The target was an archaeal putative nucleic acid-binding protein containing a PIN domain.

Target sequence: MTTAVDTNALLALLYDDAHADASEAALRRAYRNGQVVITPVVYAELAADGHFESAAALDEFLTDLSIQRTDPSQAALFRAGETFQQYTDRRPAGLQCPSCGTEQTIPCTECGTDLTPRQHIAADFLIGAHAAVDCERLLSFDSGFYATYFPSLAVAPE

Starting nanobody, numbered sequentially along the chain: QVQLVESGGGMVQPGGSLRLSCAASGFTFRLYAMSWVRRAPGKGPEWVSYIGYLGINIDYADSVKGRFTISRDNAKNTLYLQMNSLKPEDTALYYCARNPSATERGSFDIWGQGTQVTVSS

Predicted structure:
Amino acid sequence: MTTAVDTNALLALLYDDAHADASEAALRRAYRNGQVVITPVVYAELAADGHFESAAALDEFLTDLSIQRTDPSQAALFRAGETFQQYTDRRPAGLQCPSCGTEQTIPCTECGTDLTPRQHIAADFLIGAHAAVDCERLLSFDSGFYATYFPSLAVAPE
Amino acid sequence: QVQLVESGGGMVQPGGSLRLSCAASGFTFRLYAMSWVRRAPGKGPEWVSYIGYLGINIDYADSVKGRFTISRDNAKNTLYLQMNSLKPEDTALYYCARNPSATERGSFDIWGQGTQVTVSS
């Protein structure tokens, strides 16, 4: 069994936060059942966190955890794009207030064009698709996102 | 203050068992690989066992393989060494030591005071 690991599960260990014990228990269970992997996107997100001063330091952390970095298959990449399209098709066309969620119509002050959300694929779609297509499970603390967009994906911790 | 405190040593007959504990404080224990190192009378330090962050990567000196079991409880900040089938040559002062790097298992930056294990008839 191959378990993919989301960035938040590894950050929980790094910062010893409220999820650290749960993340450790889930990783220990995953190793008893097989291999543990991350996508290159997770590697990049860990590097962007600022905890690691070099690639060598990040590699040491992953090596001690026995975590391998694996590339997503072409099928996983396509699934990521399809799933992101489903997300963009469902969301409101306008911007949403971050406090109350109300859709807003806000024109550009220079040209008058109504502002819309920027269209770019988010890391979570790549992570979810790699886990769903190339692996058997995902370890993540963002279960709501994956339950919505990858409903057949088994997500630990339960 | 960073501290490692060993306990559980004592006197035991050959073939007996002991369980050593090491209480860690003053640092994020989960983020460090740990080792047991021993110092026999008249000898230099001898590495005994290594355990990675989550207890996945484990290694032993050939002299103790099959007899000793290293483990850790990260929720309790505690390192353990279960020693079975003890021999007189296992008589030593046993130290809990922190490894600063997972790739250099023979490098230790913090040591405990040690706990004495004596195996004799």
């Amino acid at each position: 069994m191959t378990t993919a690991v989301d960035t938040n599960a590894l950050l929980a260990l790094l910062y010893d936060d409220a999820h650290a014990d749960a993340s450790e228990a889930a990783l220990r269970r995953a190793y008893r059942n097989g291999q543990v992997v991350i996508t290159p996107v997770v590697y990049a997100e860990l590097a962007a966190d600022g905890h690691f001063e070099s690639a060598a330091a990040l590699d040491e952390f992953l090596t001690d955890l026995s975590i391998q970095r694996t590339d997503p298959s072409q099928a996983a990449l396509f699934r990521a794009g399809e799933t992101f399209q489903q997300y963009t098709d469902r969301r409101p066309a306008g911007l949403q207030c971050p406090s109350c969620g109300t859709e807003q119509t806000i024109p550009c002050t220079e040209c008058g064009t109504d502002l819309t959300p920027r269209q770019h694929i988010a890391a979570d779609f790549l992570i979810g698709a790699h886990a769903a297509v190339d692996c058997e499970r995902l370890l993540s603390f963002d279960s709501g996102f994956y339950a919505t967009y990858f409903p057949s994906l088994a997500v630990a911790p339960e | 203050q960073v501290q490692l405190v060993e306990s559980g040593g004592g006197m035991v007959q050959p073939g007996g068992s002991l369980r050593l504990s090491c209480a860690a404080s003053g640092f994020t224990f989960r983020l460090y690989a740990m080792s047991w190192v021993r110092r026999a009378p008249g000898k230099g330090p001898e590495w005994v066992s290594y355990i990675g962050y989550l207890g996945i990567n484990i290694d032993y000196a050939d002299s103790v393989k099959g007899r000793f079991t290293i483990s850790r409880d990260n929720a309790k900040n505690t390192l353990y060494l279960q020693m079975n089938s003890l021999k007189p040559e296992d008589t030593a002062l046993y130290y809990c030591a922190r490894n600063p790097s997972a790739t250099e298992r023979g490098s230790f930056d913090i040591w405990g005071q040690g706990t004495q294990v004596t195996v004799s008839s």

All structures and outcomes here were predicted by a computational model, and none was tested experimentally.

## Step 1: A33G+G52R

Binder residues A33 in CDR1 and G52 in CDR2 each only grazed target D64. Changing them together, A33G+G52R, was predicted to weaken binding, so the starting design remained the template. The variant could not be placed reliably on the target. Arginine may have been too large for the space at position 52, but the changes were not separated.

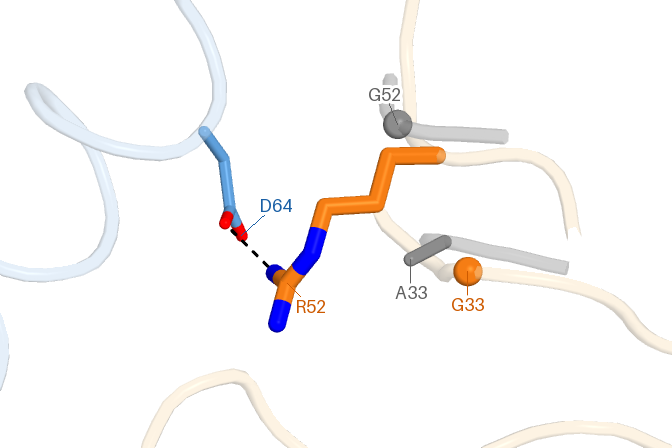
A33G+G52R near target D64, with old side chains in gray, new ones in orange and target residues in blue. Throughout, dashed lines are the polar contacts of just the one model drawn; only those that persist from model to model count as bonds in the text.

## Step 2: R30S+Y53F

Binder R30 lay against target L13 and A20 and formed salt bridges with D16, D21 and E24. Binder Y53 rested on target F61, D64 and L65, with a backbone hydrogen bond to D64. R30S+Y53F was predicted to be very harmful and was discarded. No dependable pose emerged. Lost charge pairing was a plausible cause, although removal of the tyrosine hydroxyl may also have mattered.

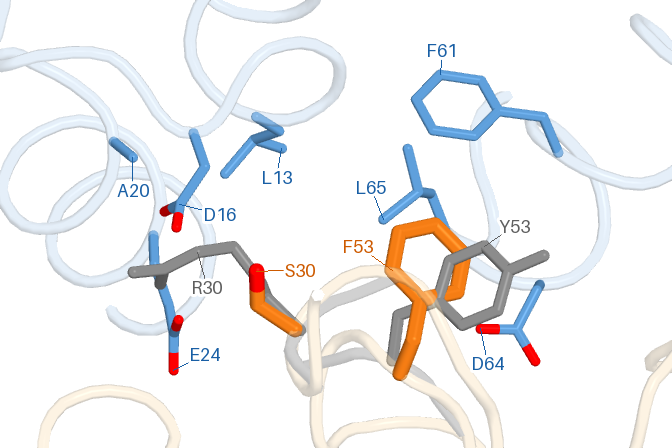
R30S+Y53F laid onto the template's pose, with target L13, D16, A20, E24, F61, D64 and L65.

## Step 3: R30M

R30M alone replaced the arginine facing the target's acidic cluster of D16, D21 and E24. Predicted binding weakened sharply, and the template was kept. The model gave no trustworthy placement. Methionine is long and flexible but uncharged, which suggested that nonpolar packing could not substitute for the salt bridges.

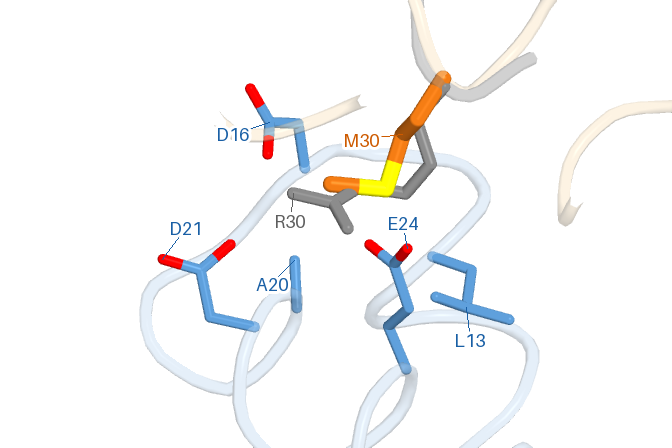
R30M beside target L13, D16, A20, D21 and E24.

## Step 4: R30W+G55P

This step exchanged the same arginine for tryptophan and put proline at binder G55, which lightly touched target R28. The pair was predicted to weaken binding greatly and was dropped. The binding mode was uncertain. Tryptophan cannot form salt bridges and proline may have strained the CDR2 turn, so either change could have contributed.

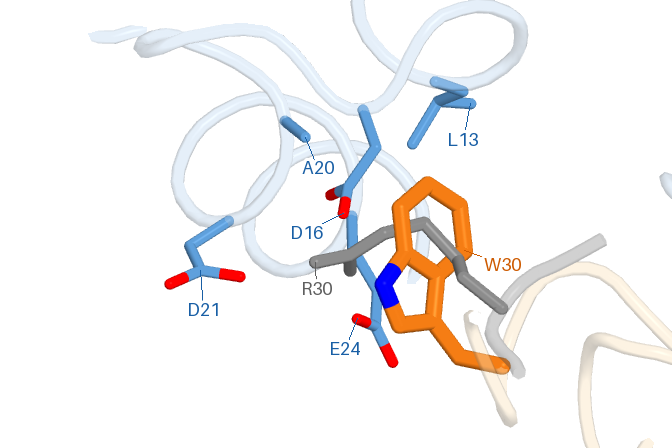
R30W with target L13, D16, A20, D21 and E24.

## Step 5: A33Y+I56V

A33Y enlarged the binder residue at the edge of target D64, while I56V shortened the one resting on target Y31. Together they were predicted to be harmful, and neither was retained. Binder Y33 packed against D64 and hydrogen-bonded to it, but binder Y50 lost its own bond to that aspartate. V56 no longer reached Y31 and only brushed target S66. The variant appeared to trade one hydrogen bond for another while giving up hydrophobic contact.

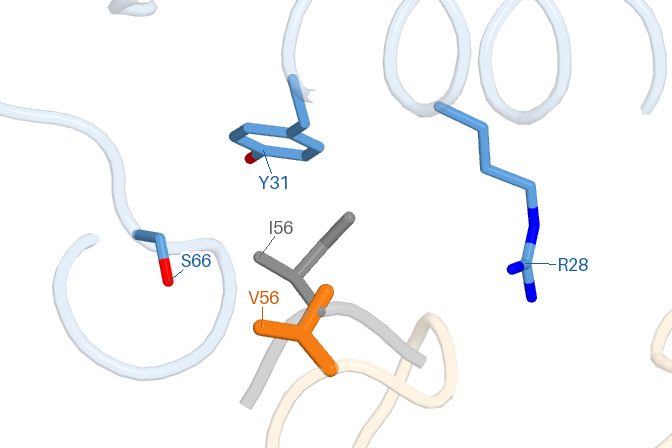
I56V among target R28, Y31 and S66.

## Step 6: Y53M

Y53M replaced the binder's aromatic ring on target F61, D64 and L65 with a flexible, nonpolar chain. The change was predicted to strengthen binding, and this variant became the template. M53 kept the same packing partners and the backbone hydrogen bond to D64, so the contacts did not explain the gain. Methionine may simply have conformed better to this helical surface.

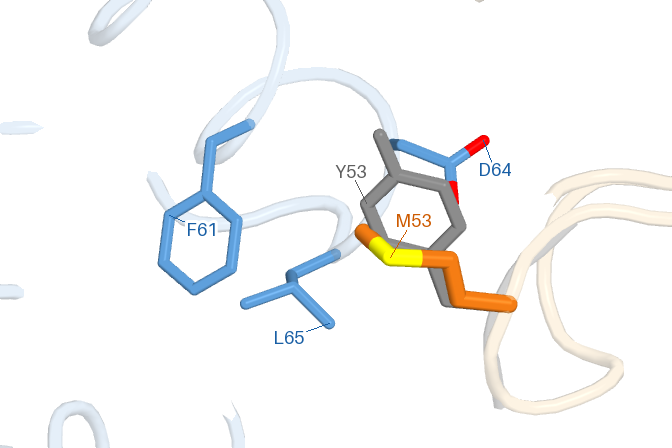
Y53M against target F61, D64 and L65.

## Step 7: L31N

Binder L31 made a nonpolar contact with target L14. L31N was predicted to be harmless, with no clear benefit, and the template stayed as it was. N31 formed a hydrogen bond to the backbone of L14, which probably offset the lost leucine packing.

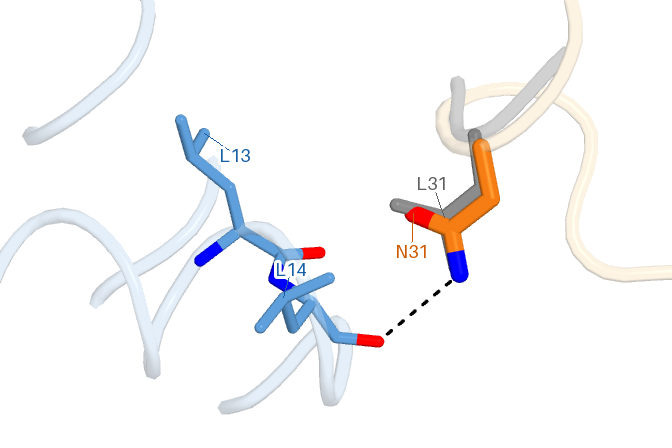
L31N next to target L13 and L14.

## Step 8: L31K+M53Y

L31K placed a charge where the binder met target L14, and M53Y restored tyrosine against target F61, D64 and L65. A large loss of binding was predicted, and the variant was set aside. It had no reliable pose. The reversal presumably gave up the gain of step 6, and lysine beside a nonpolar residue may have added to the cost.

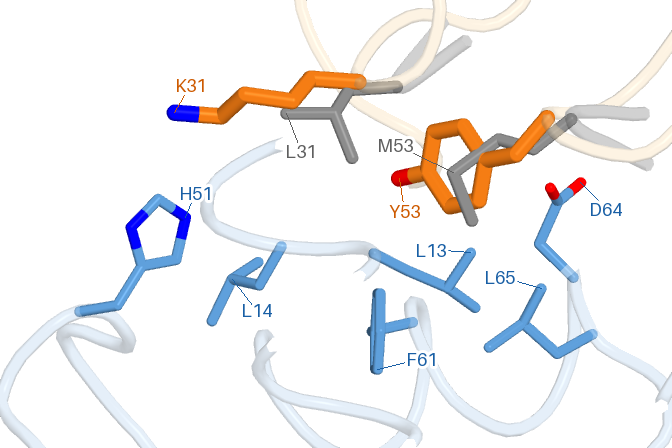
L31K+M53Y with target L13, L14, H51, F61, D64 and L65.

## Step 9: T28R+L31Y

In CDR1, binder T28 touched target D16 and binder L31 touched target L14. T28R+L31Y was predicted to weaken binding and was not adopted. R28 of the binder hydrogen-bonded to the L14 backbone without pairing with D16. Y31 of the binder packed against target L14 and H51 and hydrogen-bonded to H51, while binder L54 gained contact with target L13. These added contacts did not account for the decline.

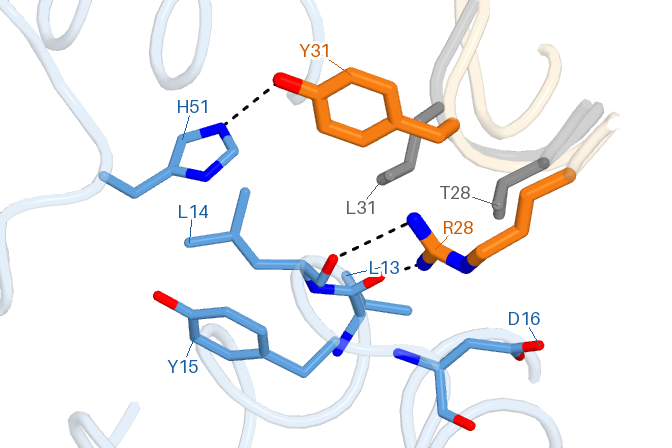
T28R+L31Y near target L13, L14, Y15, D16 and H51.

## Step 10: L31N+L54V

L31N, beside target L14, was now combined with a shortening of binder L54, which lay on target E24, L27 and L65. The combination was predicted to be helpful, and both changes entered the template. N31 again bonded to the L14 backbone. V54 kept E24 and L65, exchanged L27 for target L13 and made a backbone hydrogen bond to target R28. Since L31N alone had been neutral, the gain probably depended on valine, whose compact shape may have let CDR2 sit better.

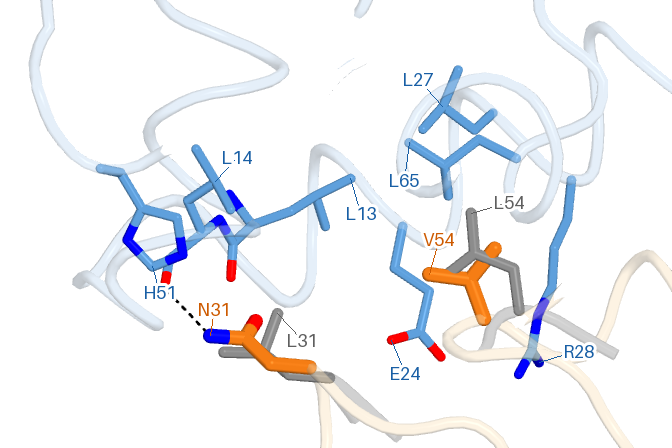
L31N+L54V with target L13, L14, E24, L27, R28, H51 and L65.

## Step 11: R30S+Y50A

R30S+Y50A truncated both the binder arginine at the acidic cluster and the tyrosine that hydrogen-bonded to target D64. Binding was predicted to weaken severely, leaving the template unchanged. No credible complex was obtained. The result was consistent with a need for R30, but the share due to Y50A was unknown.

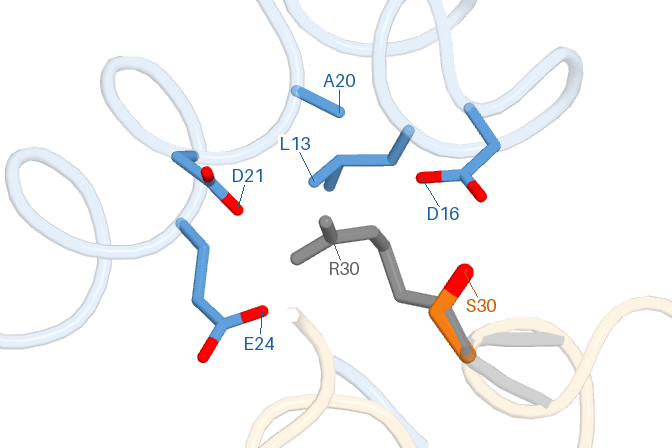
R30S laid onto the template's pose, with target L13, D16, A20, D21 and E24.

## Step 12: R30I+Y50H

The same binder residues, facing the acidic cluster and target D64, became isoleucine and histidine. This pair was predicted to be harmful and was rejected. The pose shifted, with I30 lying on target L14 and H50 making no stable contact. Binder N31 bonded to target H51 in place of L14, and binder M53 exchanged target L65 for E60. Binder T28 left target D16, while binder G55 gained a backbone hydrogen bond to target R28. The rearrangement apparently could not repay the lost polar interactions.

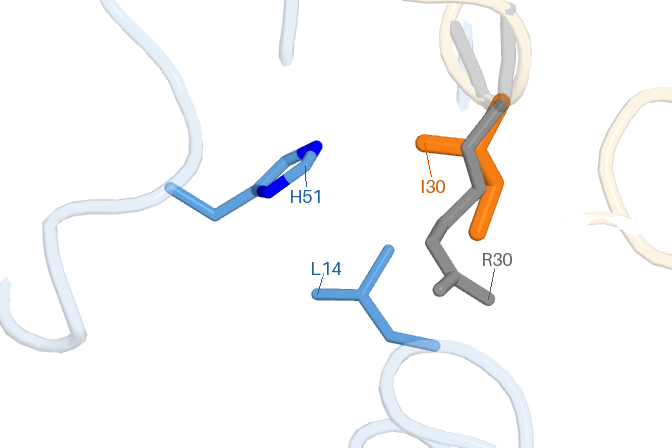
R30I with target L14 and H51, the old binder laid onto the new pose.

## Step 13: G52A

G52A added a methyl group where the binder only skimmed target D64. It was predicted to weaken binding, so glycine stayed. A52 packed against D64, but the extra contact evidently did not help. As with arginine in step 1, a side chain here may have crowded the aspartate or disturbed the loop.

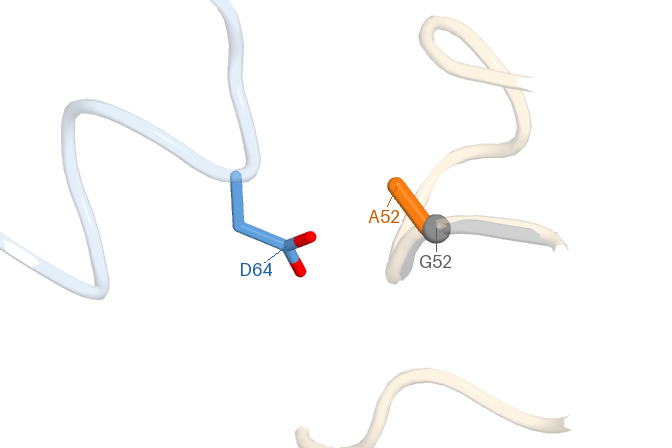
G52A beside target D64.

## Step 14: N57Q+E104I

Binder N57 hydrogen-bonded to target S66 and to the backbone of T63 and D64, whereas E104 in CDR3 had no persistent target contact. N57Q+E104I was predicted to strengthen binding and was carried forward. Q57 kept the bonds to T63 and S66 and now packed against D64, while I104 also lacked a stable contact. Binder I56 gained target L65 and binder A102 gained target E60, although binder Y50 lost its bond to D64. Glutamine's longer reach or the removal of a negative charge near an acidic target could have been responsible, as neither change was tried alone.

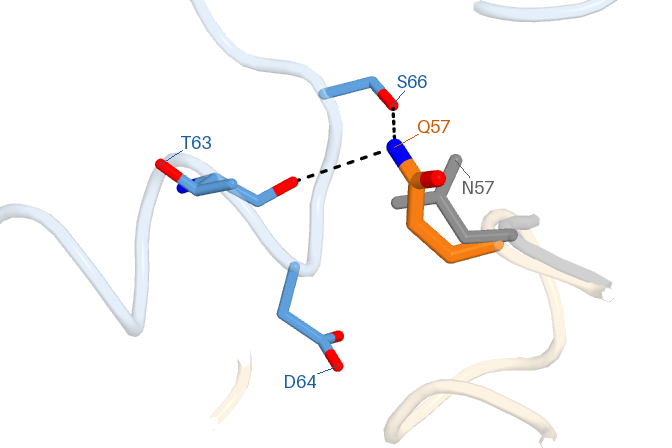
N57Q with target T63, D64 and S66.

## Step 15: V54L+A102G

Binder V54 contacted target L13, E24 and L65, and binder A102 rested on target E60. V54L+A102G was predicted to be highly harmful, and the template was retained. L54 kept valine's contacts and added target L27. G102 scarcely reached E60, and binder T103 lost its hydrogen bond to that residue. Glycine may have loosened CDR3, though this step alone could not apportion the loss.

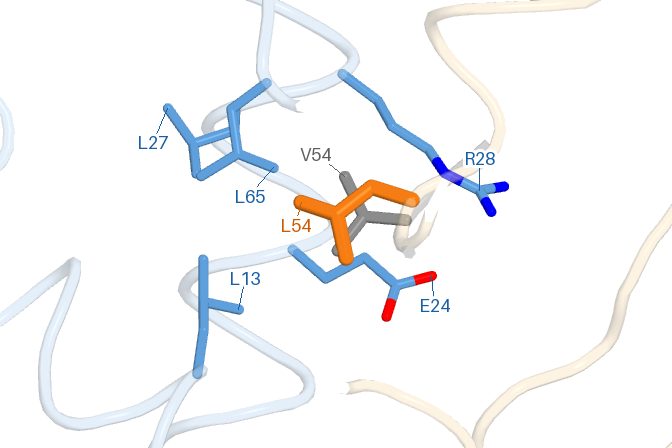
V54L among target L13, E24, L27, R28 and L65.

## Step 16: R30N+V54L

R30N put a neutral amide at the target's acidic cluster, and V54L enlarged the binder residue on target L13, E24 and L65. Much weaker binding was predicted, and neither change was kept. The pose could not be established. Asparagine lacks both the reach and the charge of arginine, which probably explained much of the loss, although leucine may have contributed.

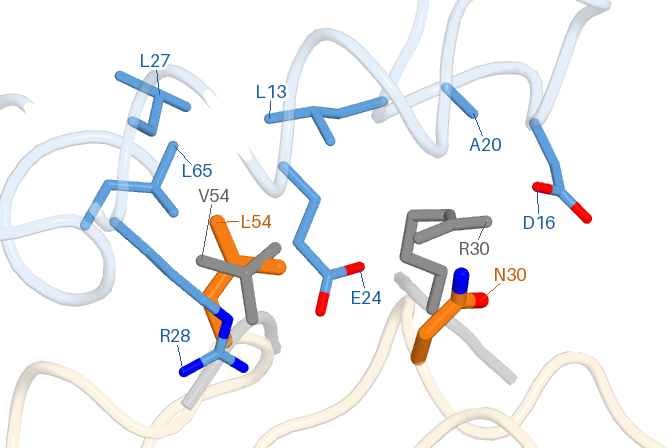
R30N+V54L with target L13, D16, A20, E24, L27, R28 and L65.

## Step 17: V54L

V54L was made alone, at the binder position touching target L13, E24 and L65. It was predicted to weaken binding, and valine was kept. L54 added target L27, but binder A102 lost contact with target E60, suggesting that the bulkier residue altered how the nanobody sat. The loss was smaller than in steps 15 and 16, implying that A102G and R30N had each done further harm.

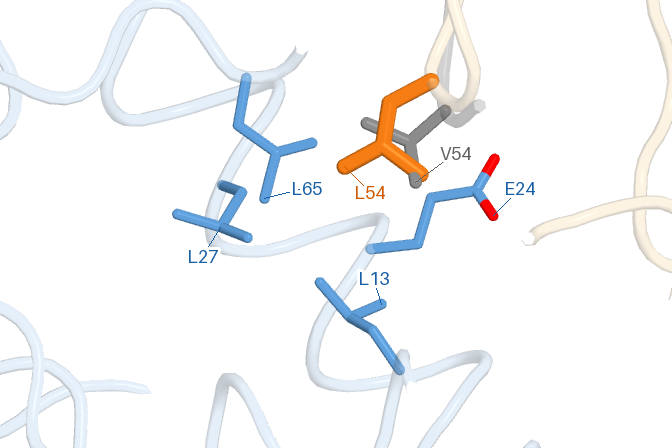
V54L against target L13, E24, L27 and L65.

## Final design and target preferences

The best design was the template from step 14, carrying L31N+Y53M+L54V+N57Q+E104I. It was predicted to bind far more strongly than the starting nanobody, and its interface was modelled with confidence.

Final sequence: QVQLVESGGGMVQPGGSLRLSCAASGFTFRNYAMSWVRRAPGKGPEWVSYIGMVGIQIDYADSVKGRFTISRDNAKNTLYLQMNSLKPEDTALYYCARNPSATIRGSFDIWGQGTQVTVSS

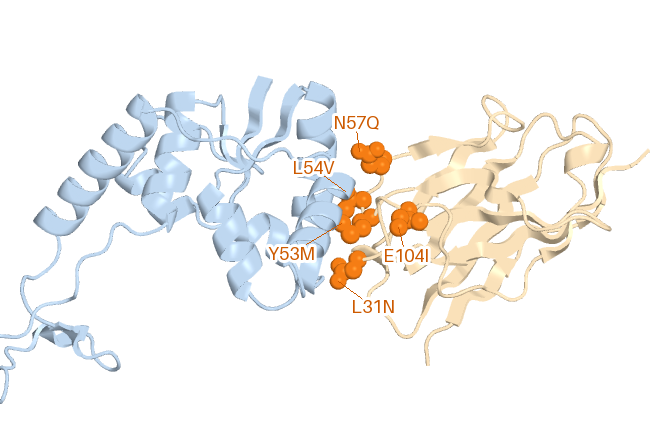
The final complex, with the target in pale blue, the binder in pale orange and side chains that differ from the start as orange spheres.

The predictions most consistently favored arginine at binder position 30, paired with target D16, D21 and E24, with framework N74 also bonding to E24. Nearby, binder T28 rested on target D16, and position 31 accepted either leucine or asparagine against target L14.

In CDR2, they favored nonpolar side chains of moderate size: methionine at 53 on target F61 and L65, valine at 54 between target L13, E24 and L65, and isoleucine at 56 on target Y31. Glutamine at 57 supplied hydrogen bonds to target T63 and S66, though its benefit was seen only together with E104I. In CDR3, the small residues S101, A102 and T103 engaged target E60 through hydrogen bonds and packing.

The predictions argued against replacing binder R30 with a neutral residue, adding a side chain at 52, or using leucine at 54 or glycine at 102. Lysine and tyrosine at 31 fared poorly too, but were tried only in pairs. Additional contacts often failed to improve predicted binding, which appeared to depend more on matching the acidic cluster's charge and fitting side chains to the available space.